Helical minibinder variants for a phage connector protein

How does a binder cover a surface where nonpolar side chains lie among hydroxyl groups and charges? The phage gp6-like head-tail connector protein from Ligilactobacillus poses this problem at a mostly helical site, where burying alanine, leucine and isoleucine risks stripping water from neighboring polar groups.

Target sequence: MANLADLKLSLRLDGDTDDALLKGYLATAESYIKNAVAEDAPDDFWTRVDVNDLANTATLALAATYYNNRQVVTTTTVNPIDLTLSAIIGTLRGKYSRYQEEASADG

The starting 87-residue minibinder: SPEEAFKAQVRADIATAKKMLAQLKAAKAMLSARIKSLEAKLAAGKPGSKQWNEDLRLKNGSKLEKRIVKLFIRALNVQISSLNANL

Predicted complex (target, then binder):
């Protein structure tokens, strides 16, 4: 799971004034990605190394976008960011489908 | 063969991800140029003036946007590594 310290480092934020807001952005971003991938994927899917790295990096990047929207900043990057997020979600959906196939074959 | 078809699709997905990476790197370069231009305006302007404060706000916003682009570049590199593992 992407964590507050990594988000603060990536955004170069000092102190703890916004910690509650940043935790909220991380939770919202994580929920968005998890729900976009599958309704109720189990934790052992999300903790697989190949899944975890991709999901956490996407969560961090999305949470940073939510923080940017709070700052009311003009952006030249909206379209490439949206396309990138969609592609990552698609890859995670594919990984979940293979995970389910592996579980069914063993069961 | 089904194995070759799967790997062909993975290679196509990698190519698409690399195109997206190039777009984000181009956006990063444009933001760097904007920041440099705003730094020049700030150096030539009167500190505390309305225009100077606006230029500072725009510079700080552009720097934040650049950090976000760098996070998405990192995410794409993770995605490419994940896709390559299927080959």
């Amino acid at each position: 799971m992407a964590n507050l310290a990594d988000l603060k480092l990536s955004l170069r934020l000092d102190g703890d004034t916004d910690d509650a807001l940043l935790k909220g952005y991380l939770a919202t971003a994580e929920s968005y990605i998890k729900n976009a991938v599958a309704e109720d994927a189990p934790d052992d899917f999300w903790t697989r190394v190949d899944v975890n790295d991709l999901a956490n990096t996407a969560t961090l990047a999305l949470a940073a976008t939510y923080y940017n929207n709070r700052q009311v900043v003009t952006t030249t990057t909206v379209n490439p960011i949206d396309l990138t997020l969609s592609a990552i979600i698609g890859t995670l959906r594919g990984k979940y489908s293979r995970y389910q196939e592996e579980a069914s074959a063993d069961g | 063969s089904p194995e070759e078809a799967f790997k062909a699709q993975v290679r196509a997905d990698i190519a698409t991800a690399k195109k997206m990476l190039a777009q984000l790197k181009a956006a990063k370069a444009m933001l760097s140029a904007r920041i440099k231009s705003l730094e020049a305006k700030l150096a030539a302007g009167k500190p505390g003036s309305k225009q100077w404060n606006e230029d500072l706000r725009l510079k700080n916003g552009s720097k934040l946007e650049k950090r976000i682009v760098k996070l998405f570049i990192r995410a794409l590199n993770v995605q490419i590594s994940s896709l390559n593992a299927n080959l």

All structures here are predicted, and the verdicts on binding are computed from them rather than measured. Each variant is made from, and compared with, the incumbent, the best design so far. Mutations are always in the binder.

1. What does L24E/L64H do, given that L24 rests on target P80, and L64 on target Y67, N68 and Q71? Predicted affinity is far lower, and no reliable binding arrangement emerges. Placing a charge against proline is a plausible cost, but the two mutations are not tested separately.

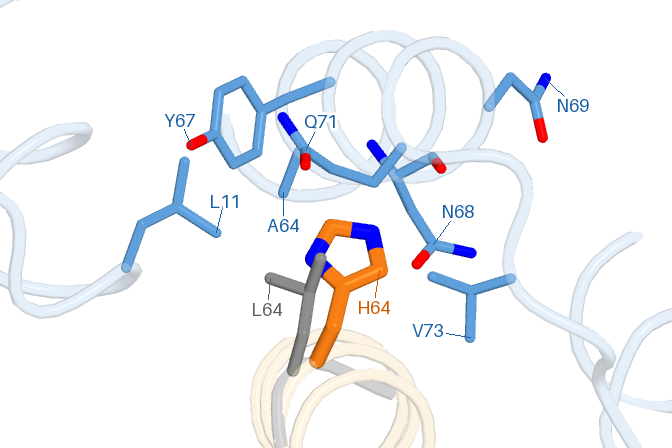
L64H laid onto the earlier design's pose, with the old side chain gray, the new one orange, and target residues including Y67, N68 and Q71 blue. These views use one predicted model apiece and draw its polar contacts as dashes; the discussion ignores those that don't recur across predictions.

2. How does F72W fare, where the phenylalanine lies against target A61, I81 and T84? It is predicted to be deleterious, and the binder's placement becomes uncertain. The larger ring may be hard to accommodate alongside the binder's present side chains.

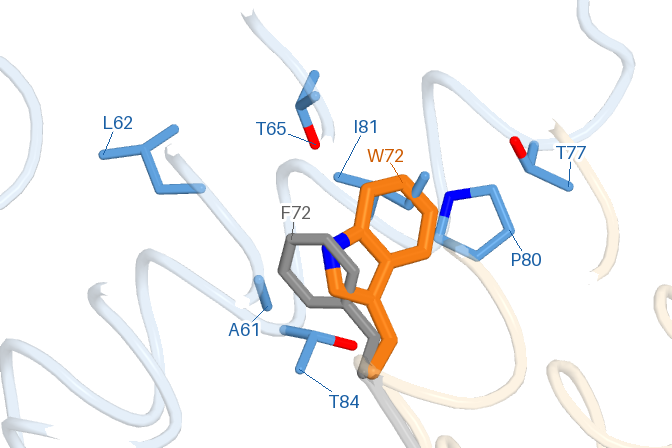
F72W overlaid on the earlier pose, near target A61, I81 and T84.

3. What follows from L24R/R34I, which replaces the leucine on target P80 and an arginine grazing target T76? The variant ranks far lower and has no dependable pose. Both signs of charge at position 24 now accompany large losses, suggesting a nonpolar preference, although each comes with a second mutation.

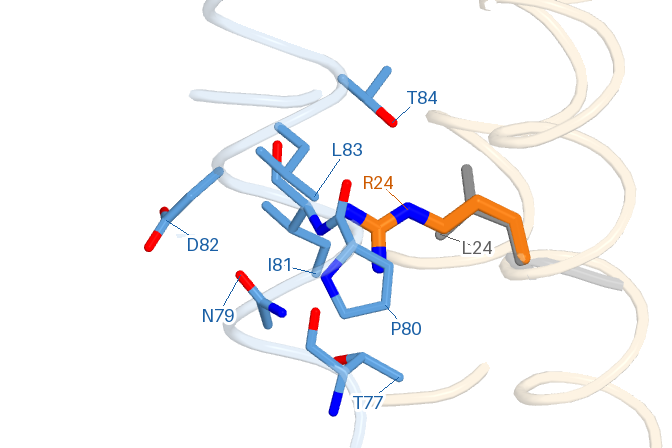
L24R overlaid on the earlier pose, near target P80, I81 and L83.

4. Does L64S matter, given the leucine's contacts with target Y67, N68 and Q71? It is predicted to be neutral, and the incumbent stays. Serine only brushes target N68, while binder R34 and E65 gain hydrogen bonds to target T76 and T74, respectively. These may offset the lost packing, or the leucine may contribute little.

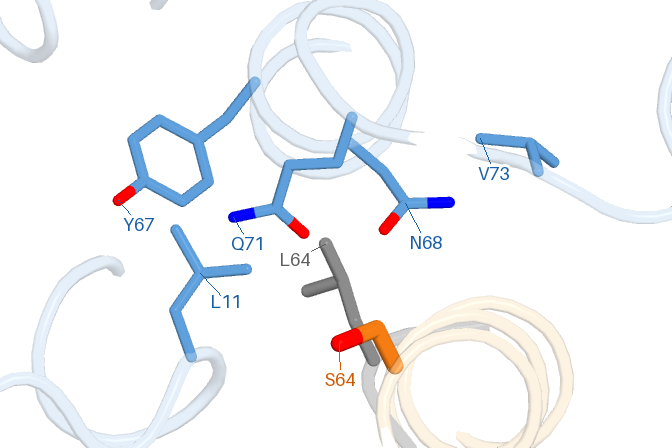
L64S beside target Y67, N68 and Q71.

5. What about Q79W, where glutamine touches target I88 and hydrogen-bonds to target T91 and the A87 backbone? The mutation is expected to reduce affinity. The complex is too uncertain to read, but a rigid indole probably cannot reproduce the bonding of glutamine's slender amide.

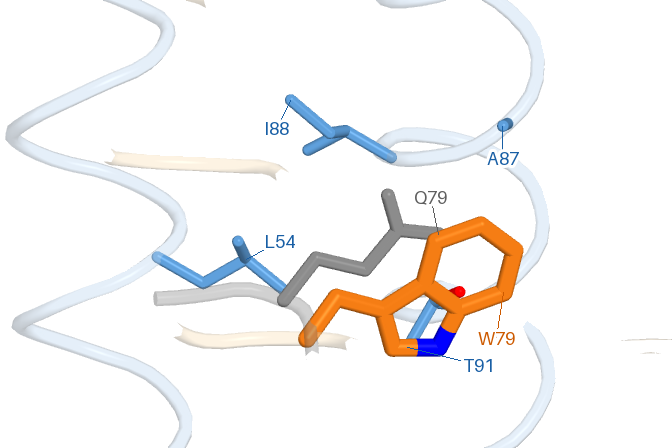
Q79W beside target A87, I88 and T91.

6. How does G61V/R67Y compare, when G61 skims target V73 and R67 lies against target L11 and the similarly charged R12? The pair is computed to be unfavorable, with no trustworthy pose. Any relief of charge repulsion is apparently outweighed, though either mutation could be responsible.

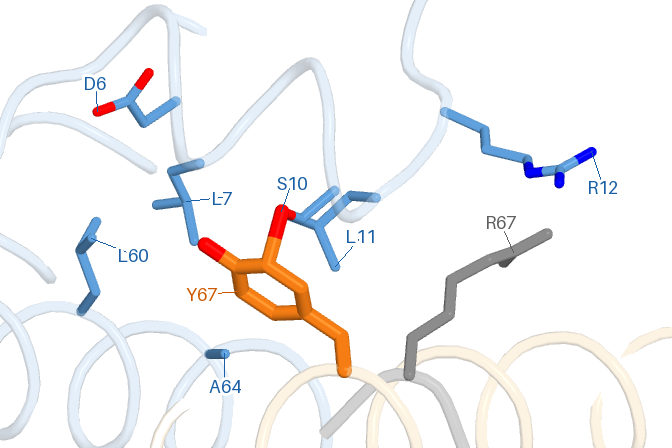
R67Y near target S10, L11 and R12.

7. What happens with L71Q, at a leucine nestled against target S10, L60 and A61? It is predicted to be strongly deleterious, and the binder cannot be placed reliably. Burying an amide without suitable hydrogen-bond partners is a likely cause.

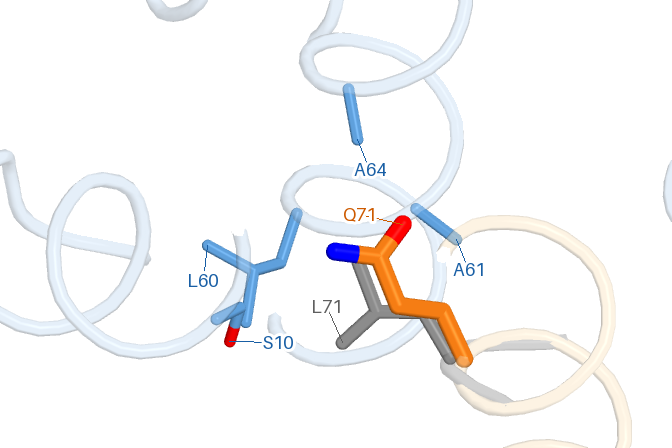
L71Q overlaid on the earlier pose, with target S10, L60, A61 and A64.

8. Where does E65T/R74S rank, given that E65 hydrogen-bonds to the target loop at T75, T76 and T77, while R74 grazes target S10, T57 and L60? It ranks lower, and its contacts are unresolved. Threonine may be too short to reach the loop, but a cost from R74S cannot be excluded.

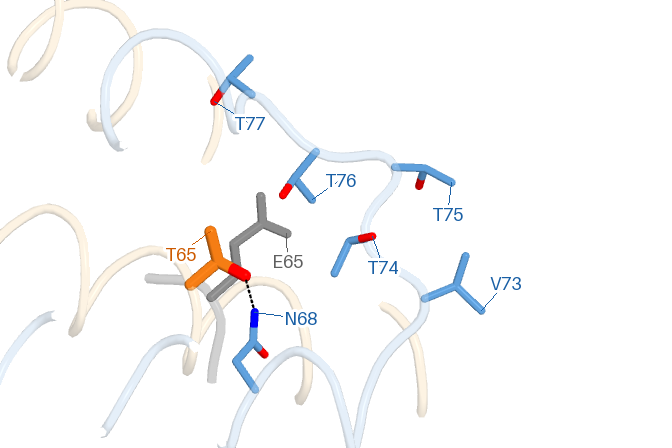
E65T beside target T75, T76 and T77.

9. What is the effect of M20L, where methionine lies over target L83 and A87? Predicted affinity is much higher, and this variant becomes the incumbent. Leucine keeps the L83 contact, while binder I68 and F72 both gain packing against target T65. The branched, less flexible side chain may help seat both binder helices.

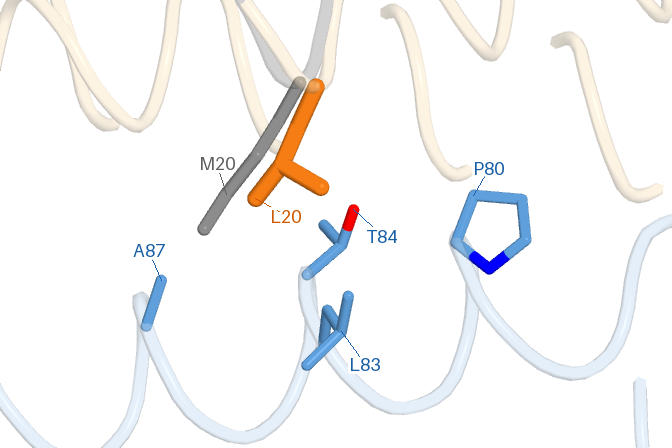
M20L among target P80, L83, T84 and A87.

10. How does I68V/A75L perform, with I68 touching target A64, T65 and N68, and A75 touching target T57? The pair is predicted to be beneficial and is carried forward. V68 retains target A64 and N68, while L75 spans target T57, A58 and I88. Binder F72 trades target T65 for L85, and binder R67 bonds to the target L11 backbone. Leucine may fill spare room, though neither mutation can be credited alone.

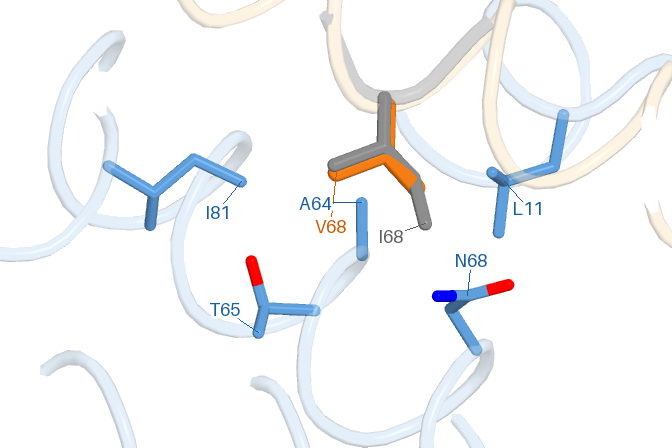
I68V beside target A64, T65 and N68.

11. What does F72W/N86E do, now that F72 meets target A61, I81, T84 and L85, and N86 has no stable partner? It is expected to enhance affinity and becomes the incumbent. W72 keeps that packing and hydrogen-bonds to target T65 and the A61 backbone. E86 forms salt bridges with target K95 and R98, despite the target's nearby D50. F72W alone ranks lower in variant 2, so either the intervening mutations accommodate the ring or E86 outweighs its cost.

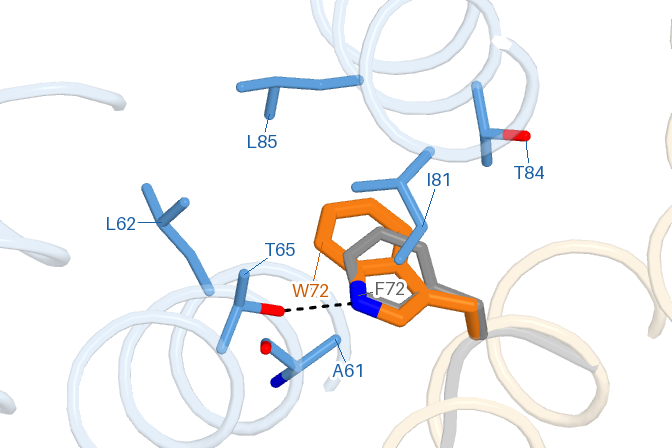
F72W among target A61, T65, I81, T84 and L85.

12. What comes of L24F, at the leucine covering target P80? Predicted affinity is about the same, and the mutation is not kept. Phenylalanine reaches target I81 as well as P80, but binder W72 loses target L85, perhaps an even trade.

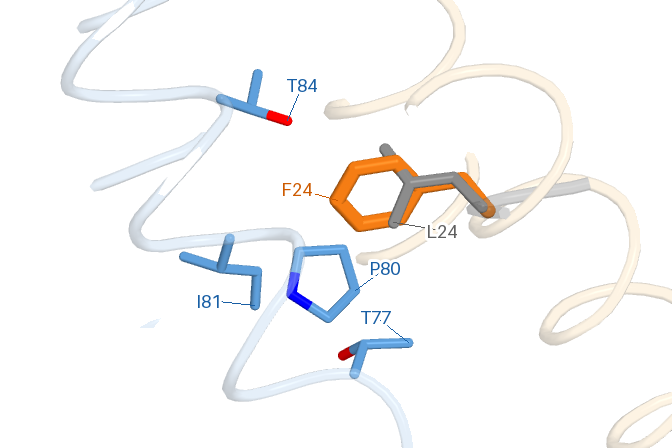
L24F beside target P80 and I81.

13. Does L38N, at a leucine without lasting target contact, alter the ranking? The variant ranks about level, leaving the incumbent in place. Asparagine also finds no steady partner on the target, which probably explains the tolerance.

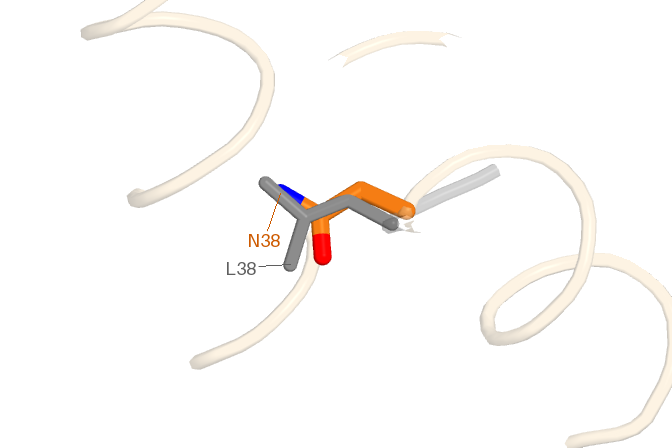
L38N, with no target residue close enough to draw.

14. How does L20S/Q79R fare, with L20 now on target L83 and T84, and Q79 engaging target A87, I88 and T91? It is computed to be unfavorable. Serine scarcely reaches the target. Arginine keeps the bond to target T91 but lacks the one to the A87 backbone, and binder F6 leaves target R98. Lost packing and lost bonding could both contribute.

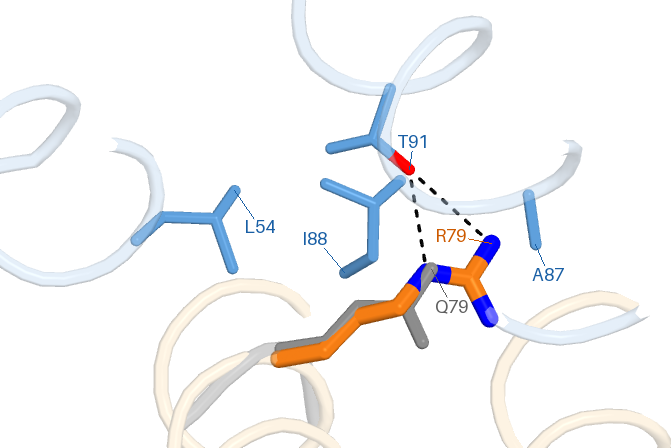
Q79R near target A87, I88 and T91.

15. What does A27I bring to a position that just grazes target T77? It is predicted to be neutral and is not adopted. Isoleucine meets target P80, but binder L24 already covers that proline, so the extra contact may add little.

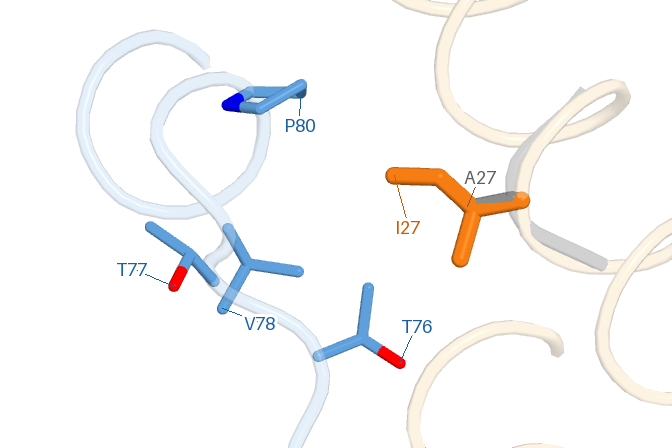
A27I near target T77 and P80.

16. What results from L20M/R74V, where L20 sits on target L83 and T84, and R74 brushes target T57? Predicted affinity is lower. Methionine adds target A87 to its contacts, but binder Q79 loses its bond to that residue's backbone. V74 remains marginal. Together with variant 9, this points to methionine as the likelier cause.

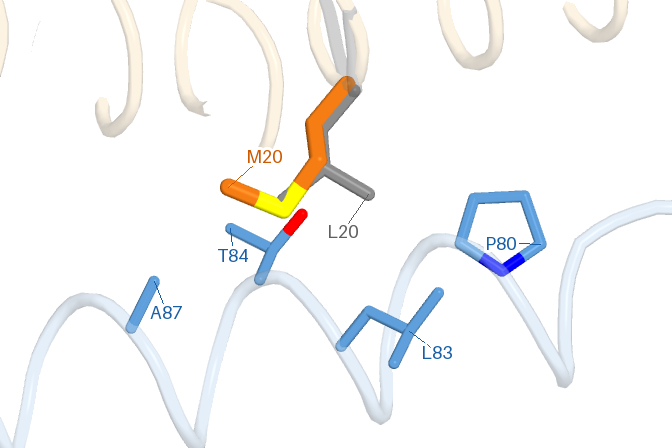
L20M among target P80, L83, T84 and A87.

17. What does L20A/V68A do, trimming the leucine on target L83 and T84 and the valine on target A64, T65 and N68? It is expected to reduce affinity sharply. A20 hardly meets the target, A68 holds only target A64, and binder E86 loses its salt bridge to target K95. The alanines probably leave gaps, although their separate costs are unknown.

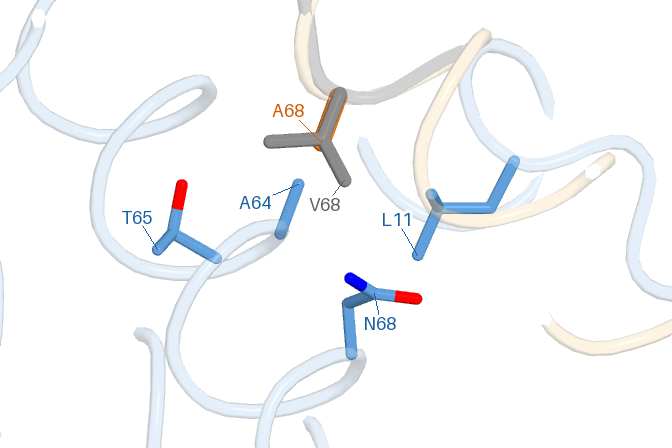
V68A beside target A64, T65 and N68.

The best design overall is variant 11, which carries M20L/I68V/F72W/A75L/N86E and has far higher predicted affinity than the start.

Its sequence: SPEEAFKAQVRADIATAKKLLAQLKAAKAMLSARIKSLEAKLAAGKPGSKQWNEDLRLKNGSKLEKRVVKLWIRLLNVQISSLNAEL

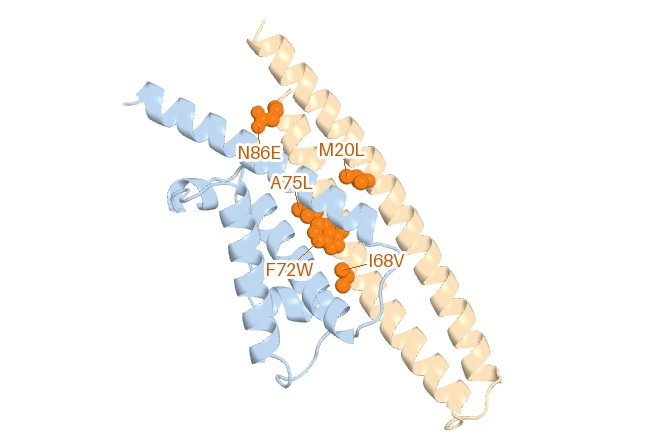
The whole final complex, with the target pale blue, the binder pale orange, and side chains that differ from the start as orange spheres.

The predictions favor a closely fitted nonpolar core. The clearest evidence is for leucine at binder position 20, against target L83 and T84, and at position 71, against target S10 and A61. Binder V68 and L75 are favored as a pair, and position 24 accepts leucine or phenylalanine over target P80. An aromatic ring at position 72 lies between target A61 and I81, with tryptophan favored only in combination with the other retained mutations.

Around that core, the favored binder keeps E65 by the target's threonine loop, Q79 bonded to target T91 and the A87 backbone, and E86 facing target K95 and R98. Binder positions 27, 38 and 64 tolerate the mutations tried. The predictions argue against methionine at 20, glutamine at 71 and tryptophan at 79. Less certainly, because the evidence comes from paired mutations, they also disfavor a charge at 24, arginine at 79 and very small side chains at 20 or 68.